Designing a minibinder against XisI

The binder covers a patch of the bacterial protein XisI where a helical stretch meets neighbouring loops, presenting aromatic, aliphatic and polar side chains. The binder has 87 residues and faces this surface with helices 3 and 4. Every structure and outcome here is computed, and none rests on a binding measurement.

Target sequence: MDRIAKYREIVQKVVREYATHKPYHGQIDIGTIIDSERDRYLVLQVGWDEVRRVHGCTVHIDIISDKVWIQYDGSSYPVAEALMEAGIPREDIVLGFHPENLRQYTGFAVS

Starting binder: MSLEELIKEAEEKLKKNPSEAYYIEAFYKIANEAIENITDKELIEKAIKILVKIYDKLKQLNKGFSDSEDGAMMMRFLEELDKKLNQ

Predicted complex (target, then binder):
Amino acid sequence: MDRIAKYREIVQKVVREYATHKPYHGQIDIGTIIDSERDRYLVLQVGWDEVRRVHGCTVHIDIISDKVWIQYDGSSYPVAEALMEAGIPREDIVLGFHPENLRQYTGFAVS
Amino acid sequence: MSLEELIKEAEEKLKKNPSEAYYIEAFYKIANEAIENITDKELIEKAIKILVKIYDKLKQLNKGFSDSEDGAMMMRFLEELDKKLNQ
Repeated sequence: MDRIAKYREIVQKVVREYATHKPYHGQIDIGTIIDSERDRYLVLQVGWDEVRRVHGCTVHIDIISDKVWIQYDGSSYPVAEALMEAGIPREDIVLGFHPENLRQYTGFAVS
Repeated sequence: MSLEELIKEAEEKLKKNPSEAYYIEAFYKIANEAIENITDKELIEKAIKILVKIYDKLKQLNKGFSDSEDGAMMMRFLEELDKKLNQ
């Protein structure tokens, strides 16, 4: 299995795992959006907490130029740690939620 | 305390998952010291690295932190330190 095919498999597993974490309050559906053709992987929550509308992305991962980009991480357990535990090396993970000039300070890939 | 001692303390505390209040206090102590008193570029870079780690921990502890007043201020400190490092 080539490296990118392995990364796609890992990323799908991670987003599916993160989608199993149910909020304690409200009637909230959590699901995944898996677009392996565009290499875009999301966890989306949709529902209601009493009269409050709950709608939003909680995790967003892209694969760009053979690296795994964390575009948004609204989780309590860091997505980067889950990706490394699943076998993606730190040098192939980009913290996309940081501006490019600050990524050099994270210990992850810049791009 | 010296900037070196502040950084060392923060590195040890990060291993122990300290309070949000500790992270906020540590960030501003380190950032202000690095901005105001330090010209050693290797030390400034070391400060930026620990400050980014603290910022990321705060995001994990507090959903919406990056949109808060502290989150915006901390990003401005990081940009200022990056500029200082590269002048």

Each trial substitutes binder residues in the running best, initially the starting binder, and is judged against it. Only improvements are carried forward.

Trial 1. In helix 4, D82 hydrogen-bonds to target N101 and Y105, and both D82 and L85 rest against that tyrosine. What do D82N and L85F do?

Prediction: The pair is predicted to weaken binding. Both residues still touch the tyrosine, but N82 loses the bond to target N101 while meeting target L102. That loss may matter, though neither substitution is tested alone.

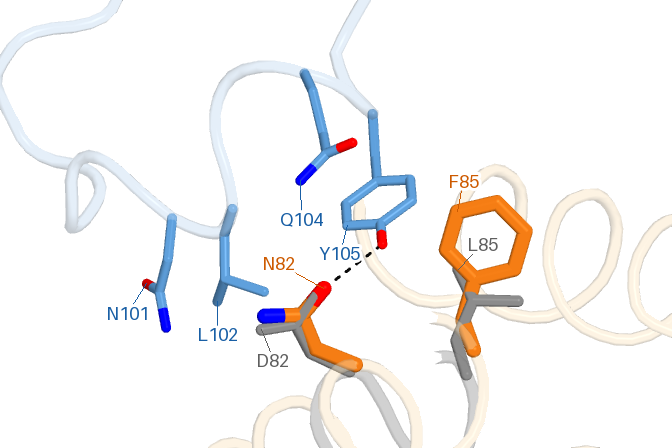
D82N and L85F near target N101, L102, Q104 and Y105, with old side chains gray, new ones orange and target residues blue. Dashes in these pictures mark polar contacts in a single prediction; a bond that most other predictions lack is treated as absent in the text.

Trial 2. D56 in helix 3 hydrogen-bonds to target H98, and E79 in helix 4 to target N101. How do D56E and E79I fare?

Prediction: This is a poorer predicted binder. E56 keeps its bond, whereas nonpolar I79 finds no lasting partner, making it the likelier cause.

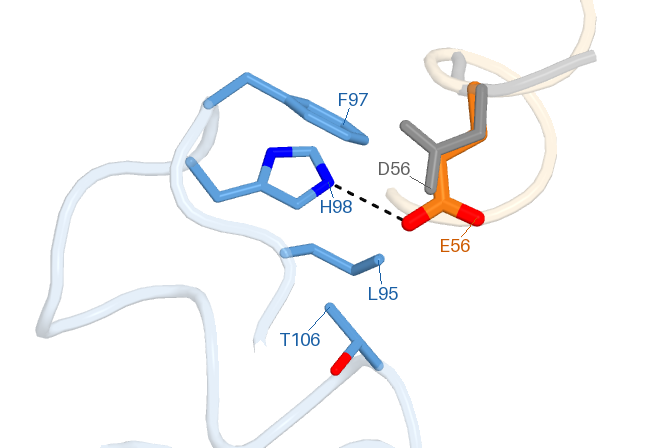
D56E beside target L95, F97, H98 and T106.

Trial 3. K49 in helix 3 lies against target Y105. What follows from K49M?

Prediction: Predicted binding is essentially unchanged, so K49 stays. Methionine touches the same ring, suggesting that this contact depends more on a long side chain than on charge.

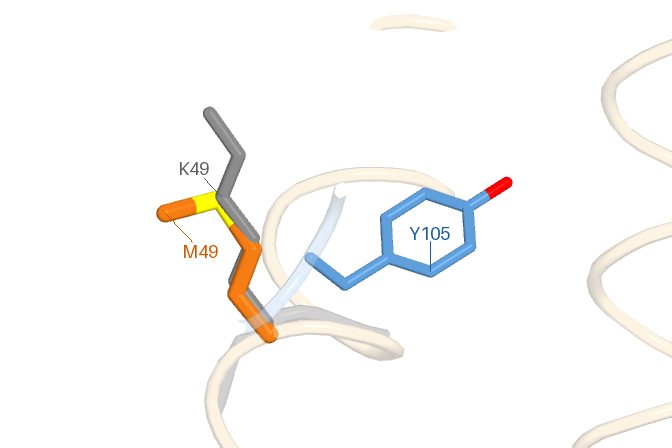
K49M beside target Y105.

Trial 4. K59 in helix 3 only grazes target F97. What does K59Q do?

Prediction: The variant is a comparable predicted binder and is not kept. Q59 brushes target Y72 and D73, and binder K63 meets target G74, apparently to little effect.

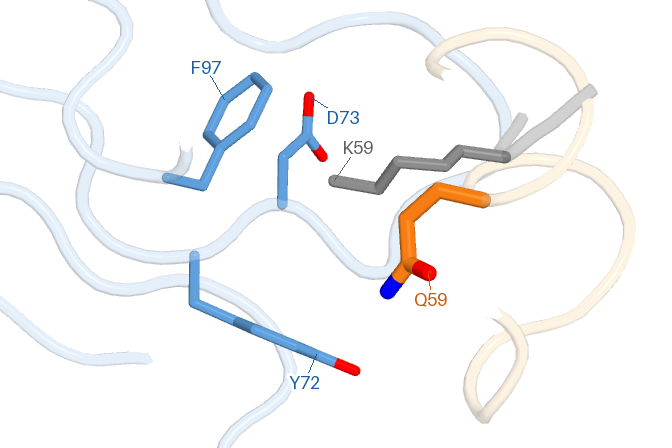
K59Q with target Y72, D73 and F97.

Trial 5. E79 hydrogen-bonds to target N101. What happens with E79V alone?

Prediction: Valine is predicted to weaken binding. Like isoleucine, it makes no persistent target contact, probably because a short, nonpolar side chain cannot engage the asparagine's amide.

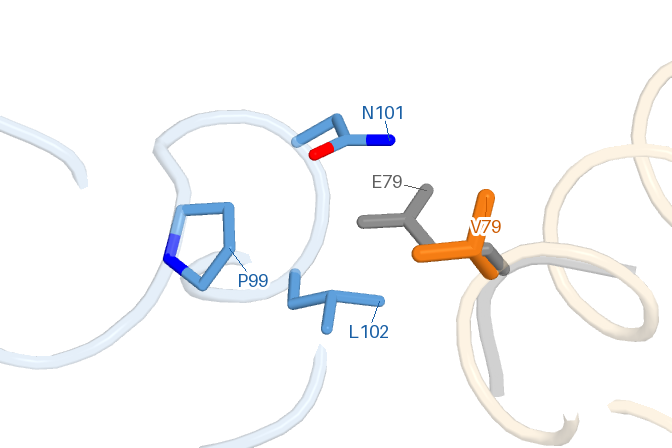
E79V near target P99, N101 and L102.

Trial 6. I48 and K49, in helix 3, both contact target Y105. What comes of I48V with K49N?

Prediction: The result is a far poorer predicted binder. It cannot be placed reliably on the target, so contacts offer no explanation. Shortening both side chains may leave the tyrosine poorly supported.

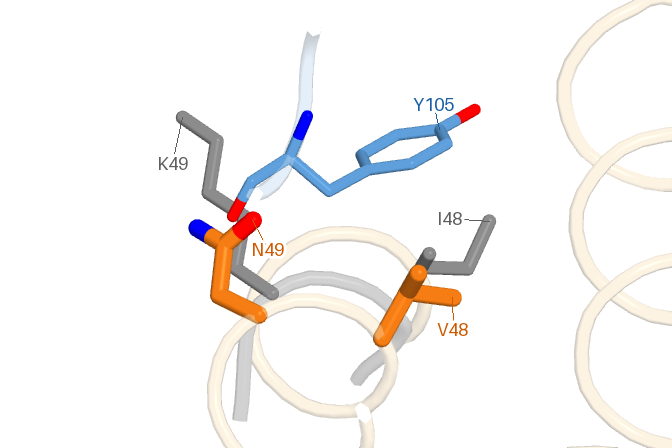
I48V and K49N with target Y105.

Trial 7. Q60 in helix 3 touches P78 in a target loop. How does Q60H fare?

Prediction: It is predicted to strengthen binding and joins the running best. H60 lies against target D73, S76 and P78 and hydrogen-bonds to the backbone of target S75. Binder K59 also gains a bond to the backbone of target D73 and contact with target F97. A flat, polar ring seems to suit this loop by combining packing with hydrogen bonding.

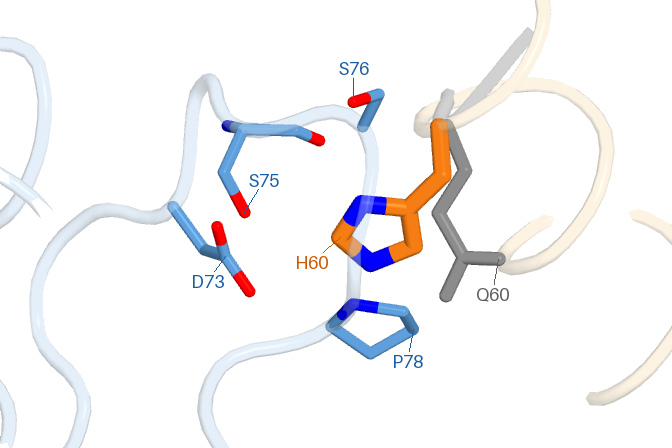
Q60H among target D73, S75, S76 and P78.

Trial 8. E79 still hydrogen-bonds to target N101. What does E79Q do?

Prediction: A better predicted binder results, and Q79 is kept. It retains the bond and adds contact with target L102, although binder K59 loses its backbone bond. A neutral amide plausibly sits beside leucine more comfortably than a carboxylate, while offering the polarity that valine and isoleucine lack.

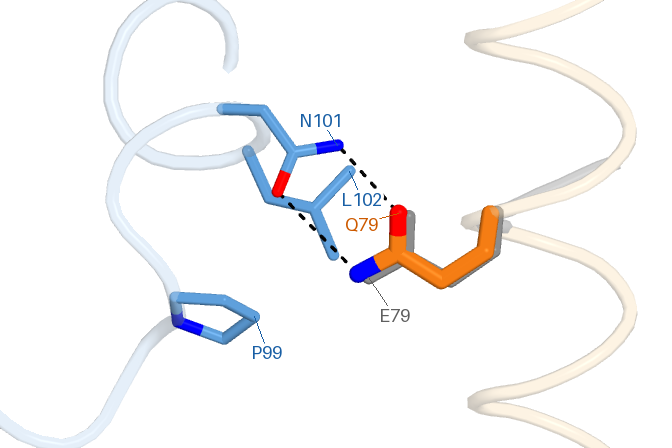
E79Q near target P99, N101 and L102.

Trial 9. E45 in helix 3 touches target Y105, and L78 in helix 4 touches target L102. What is the effect of E45R with L78F?

Prediction: Together they are predicted to weaken binding greatly. Both keep their partners, but binder K49 leaves target Y105, and binder Q79 loses target N101 and L102. Added bulk or reversed charge may disturb these neighbours.

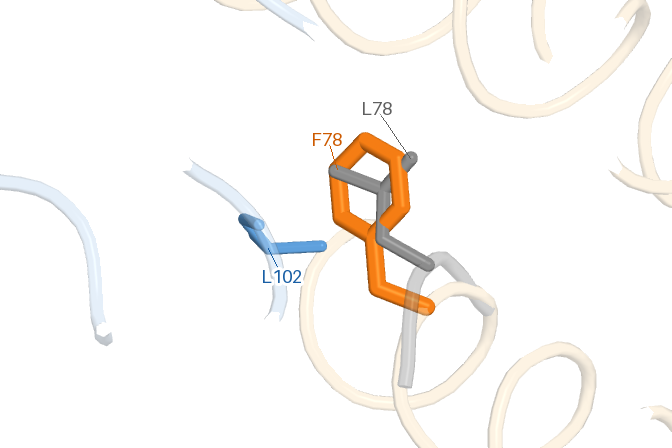
L78F beside target L102.

Trial 10. I48 sits against target Y105, and L78 against target L102. How do I48F and L78I fare?

Prediction: They give a much poorer predicted binder, with no trustworthy bound arrangement. A large ring or altered branching could upset helix packing, but the two effects cannot be separated.

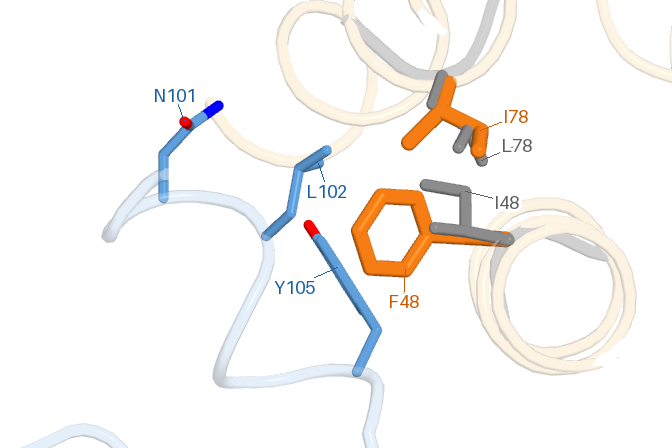
I48F and L78I, overlaid on the earlier design's pose, with target N101, L102 and Y105.

Trial 11. K59 now rests on target F97. What does K59M do?

Prediction: The substitution is predicted to weaken binding. M59 keeps that contact and binder D82 gains one with target L102, so the contacts do not explain the decline. Losing a positive charge near target D73 might contribute.

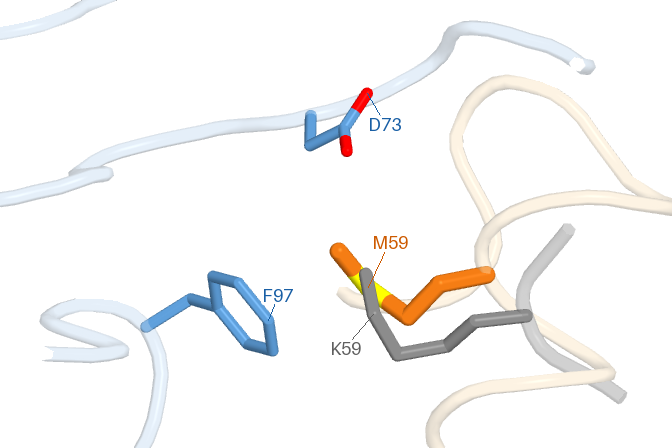
K59M with target D73 and F97.

Trial 12. K59 contacts target F97, and L85 contacts target Y105. What follows from K59E with L85I?

Prediction: This variant is a far poorer predicted binder. I85 still meets the tyrosine, but E59 leaves the phenylalanine and merely skims target Y72. Repulsion from target D73 is plausible, though L85I may share the blame.

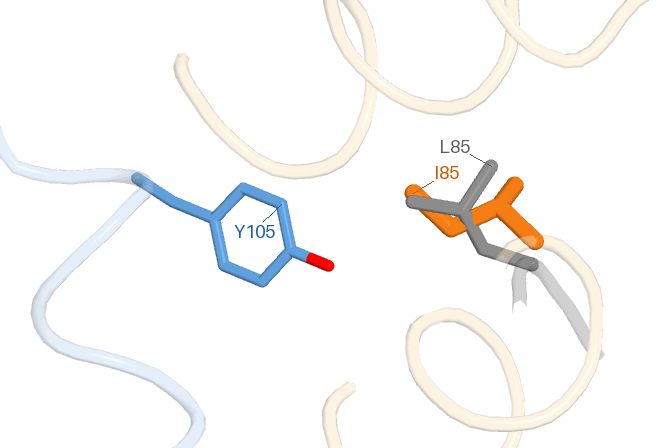
L85I beside target Y105.

Trial 13. I48 touches target Y105, while V52, a turn along helix 3, scarcely reaches target H98, Y105 and T106. What do I48A and V52I do?

Prediction: The pair is predicted to strengthen binding, and both are carried forward. I52 nestles among target H98, L102, Y105 and T106, and A48 still touches the tyrosine. Binder K59 regains its backbone bond, and binder D82 meets target L102. Isoleucine probably fills a gap, with alanine perhaps making room, but neither is tested alone.

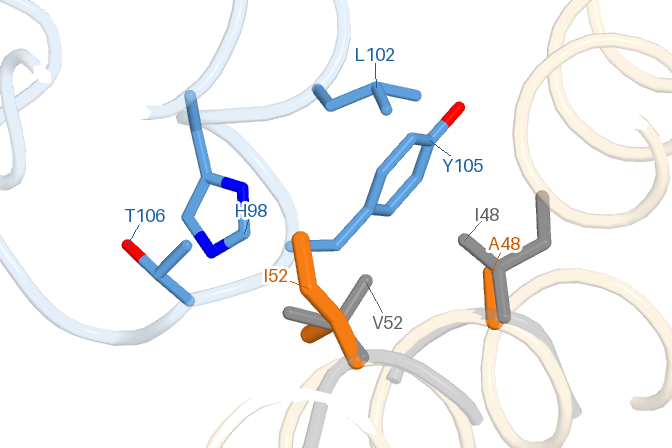
V52I and I48A with target H98, L102, Y105 and T106.

Trial 14. K59 bonds to the backbone of target D73 and touches target F97, while L85 lies against target Y105. How do K59M and L85H fare?

Prediction: They make a better predicted binder, which becomes the running best. M59 loses the bond but keeps the phenylalanine contact, H85 both touches and hydrogen-bonds to the tyrosine, and binder M75 reaches target P99. Since K59M alone is unfavorable in trial 11, histidine is the likelier source of the gain, although the surrounding design has also changed.

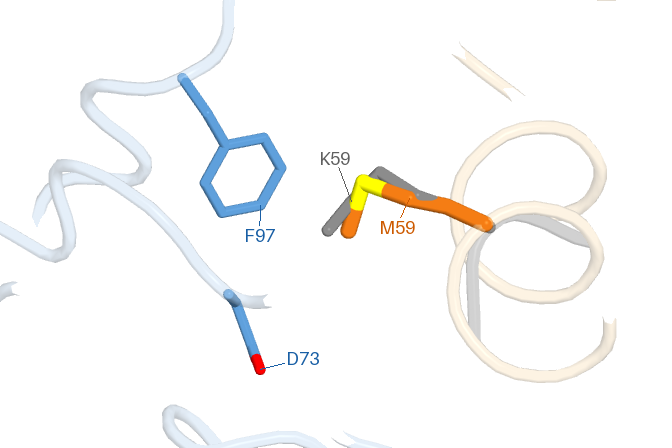
K59M near target D73 and F97.

Trial 15. M75 in helix 4 contacts target P99 and L102. D82 now hydrogen-bonds to target N101, Q104 and Y105 and lies against target L102 and Y105. What comes of M75F with D82T?

Prediction: These are predicted to weaken binding sharply. Packing partners are retained, but T82 bonds only to target N101, and a new bond from binder N86 to target Y105 does not compensate. Threonine probably cannot sustain aspartate's network, though the bulkier F75 may also contribute.

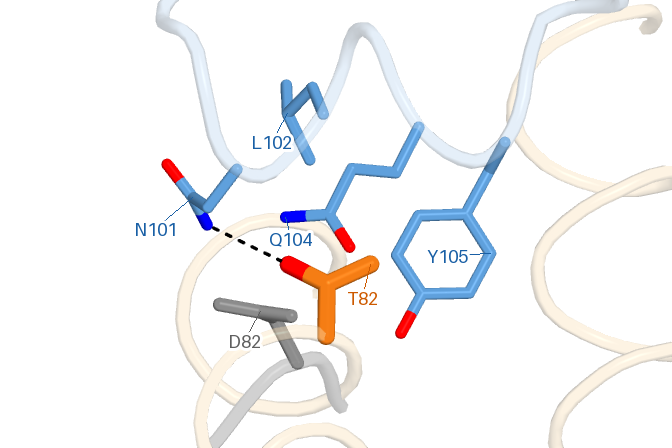
D82T among target N101, L102, Q104 and Y105.

Trial 16. E45 touches target Y105, and D82 bonds to target N101, Q104 and Y105. What do E45K and D82L do?

Prediction: The outcome is a much poorer predicted binder. K45 keeps its contact, and L82 touches target N101, L102 and Y105 without hydrogen bonding. Binder I52 loses target H98 and T106, and binder Q79 loses target L102. The missing polar network is a likely cause, but the charge reversal may matter too.

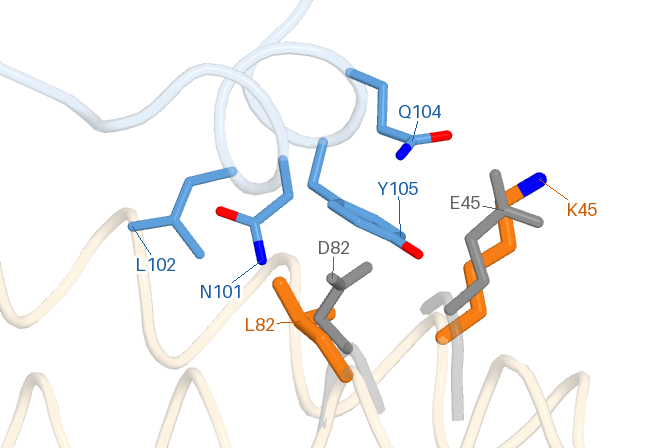
D82L and E45K with target N101, L102, Q104 and Y105.

The overall best comes from trial 14. Carrying I48A, V52I, K59M, Q60H, E79Q and L85H, it is a far better predicted binder than the start.

Final binder: MSLEELIKEAEEKLKKNPSEAYYIEAFYKIANEAIENITDKELIEKAAKILIKIYDKLMHLNKGFSDSEDGAMMMRFLQELDKKHNQ

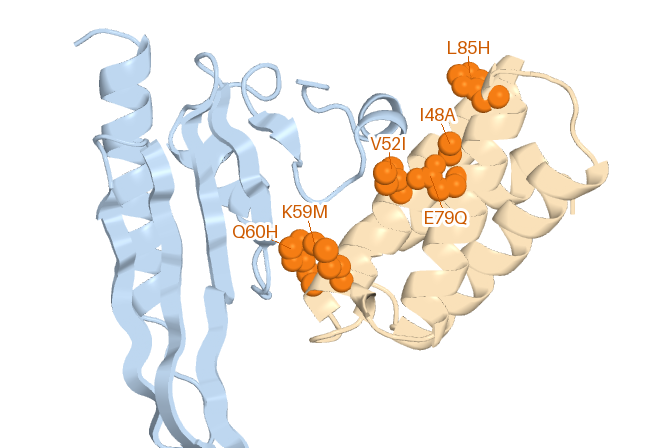
The final complex, with the target pale blue, the binder pale orange and side chains that differ from the start as orange spheres.

The predictions favor a binder that surrounds target L102 and Y105 with packing and well-placed hydrogen bonds. On helix 3, they favor isoleucine at 52 paired with alanine at 48, a long side chain at 49, and histidine at 60 against the loop around target S75. Binder Y55 and D56 remain against target H98. On helix 4, they favor glutamine at 79, aspartate at 82 and histidine at 85 as hydrogen-bonding partners, with nonpolar M75 and L78 covering target L102.

They disfavor branched, nonpolar residues at binder position 79, and methionine at 59 as a lone change. Replacing D82, putting a positive charge at 45 or a negative one at 59, and reshaping L78 also look best avoided, though each of these is seen only alongside another substitution.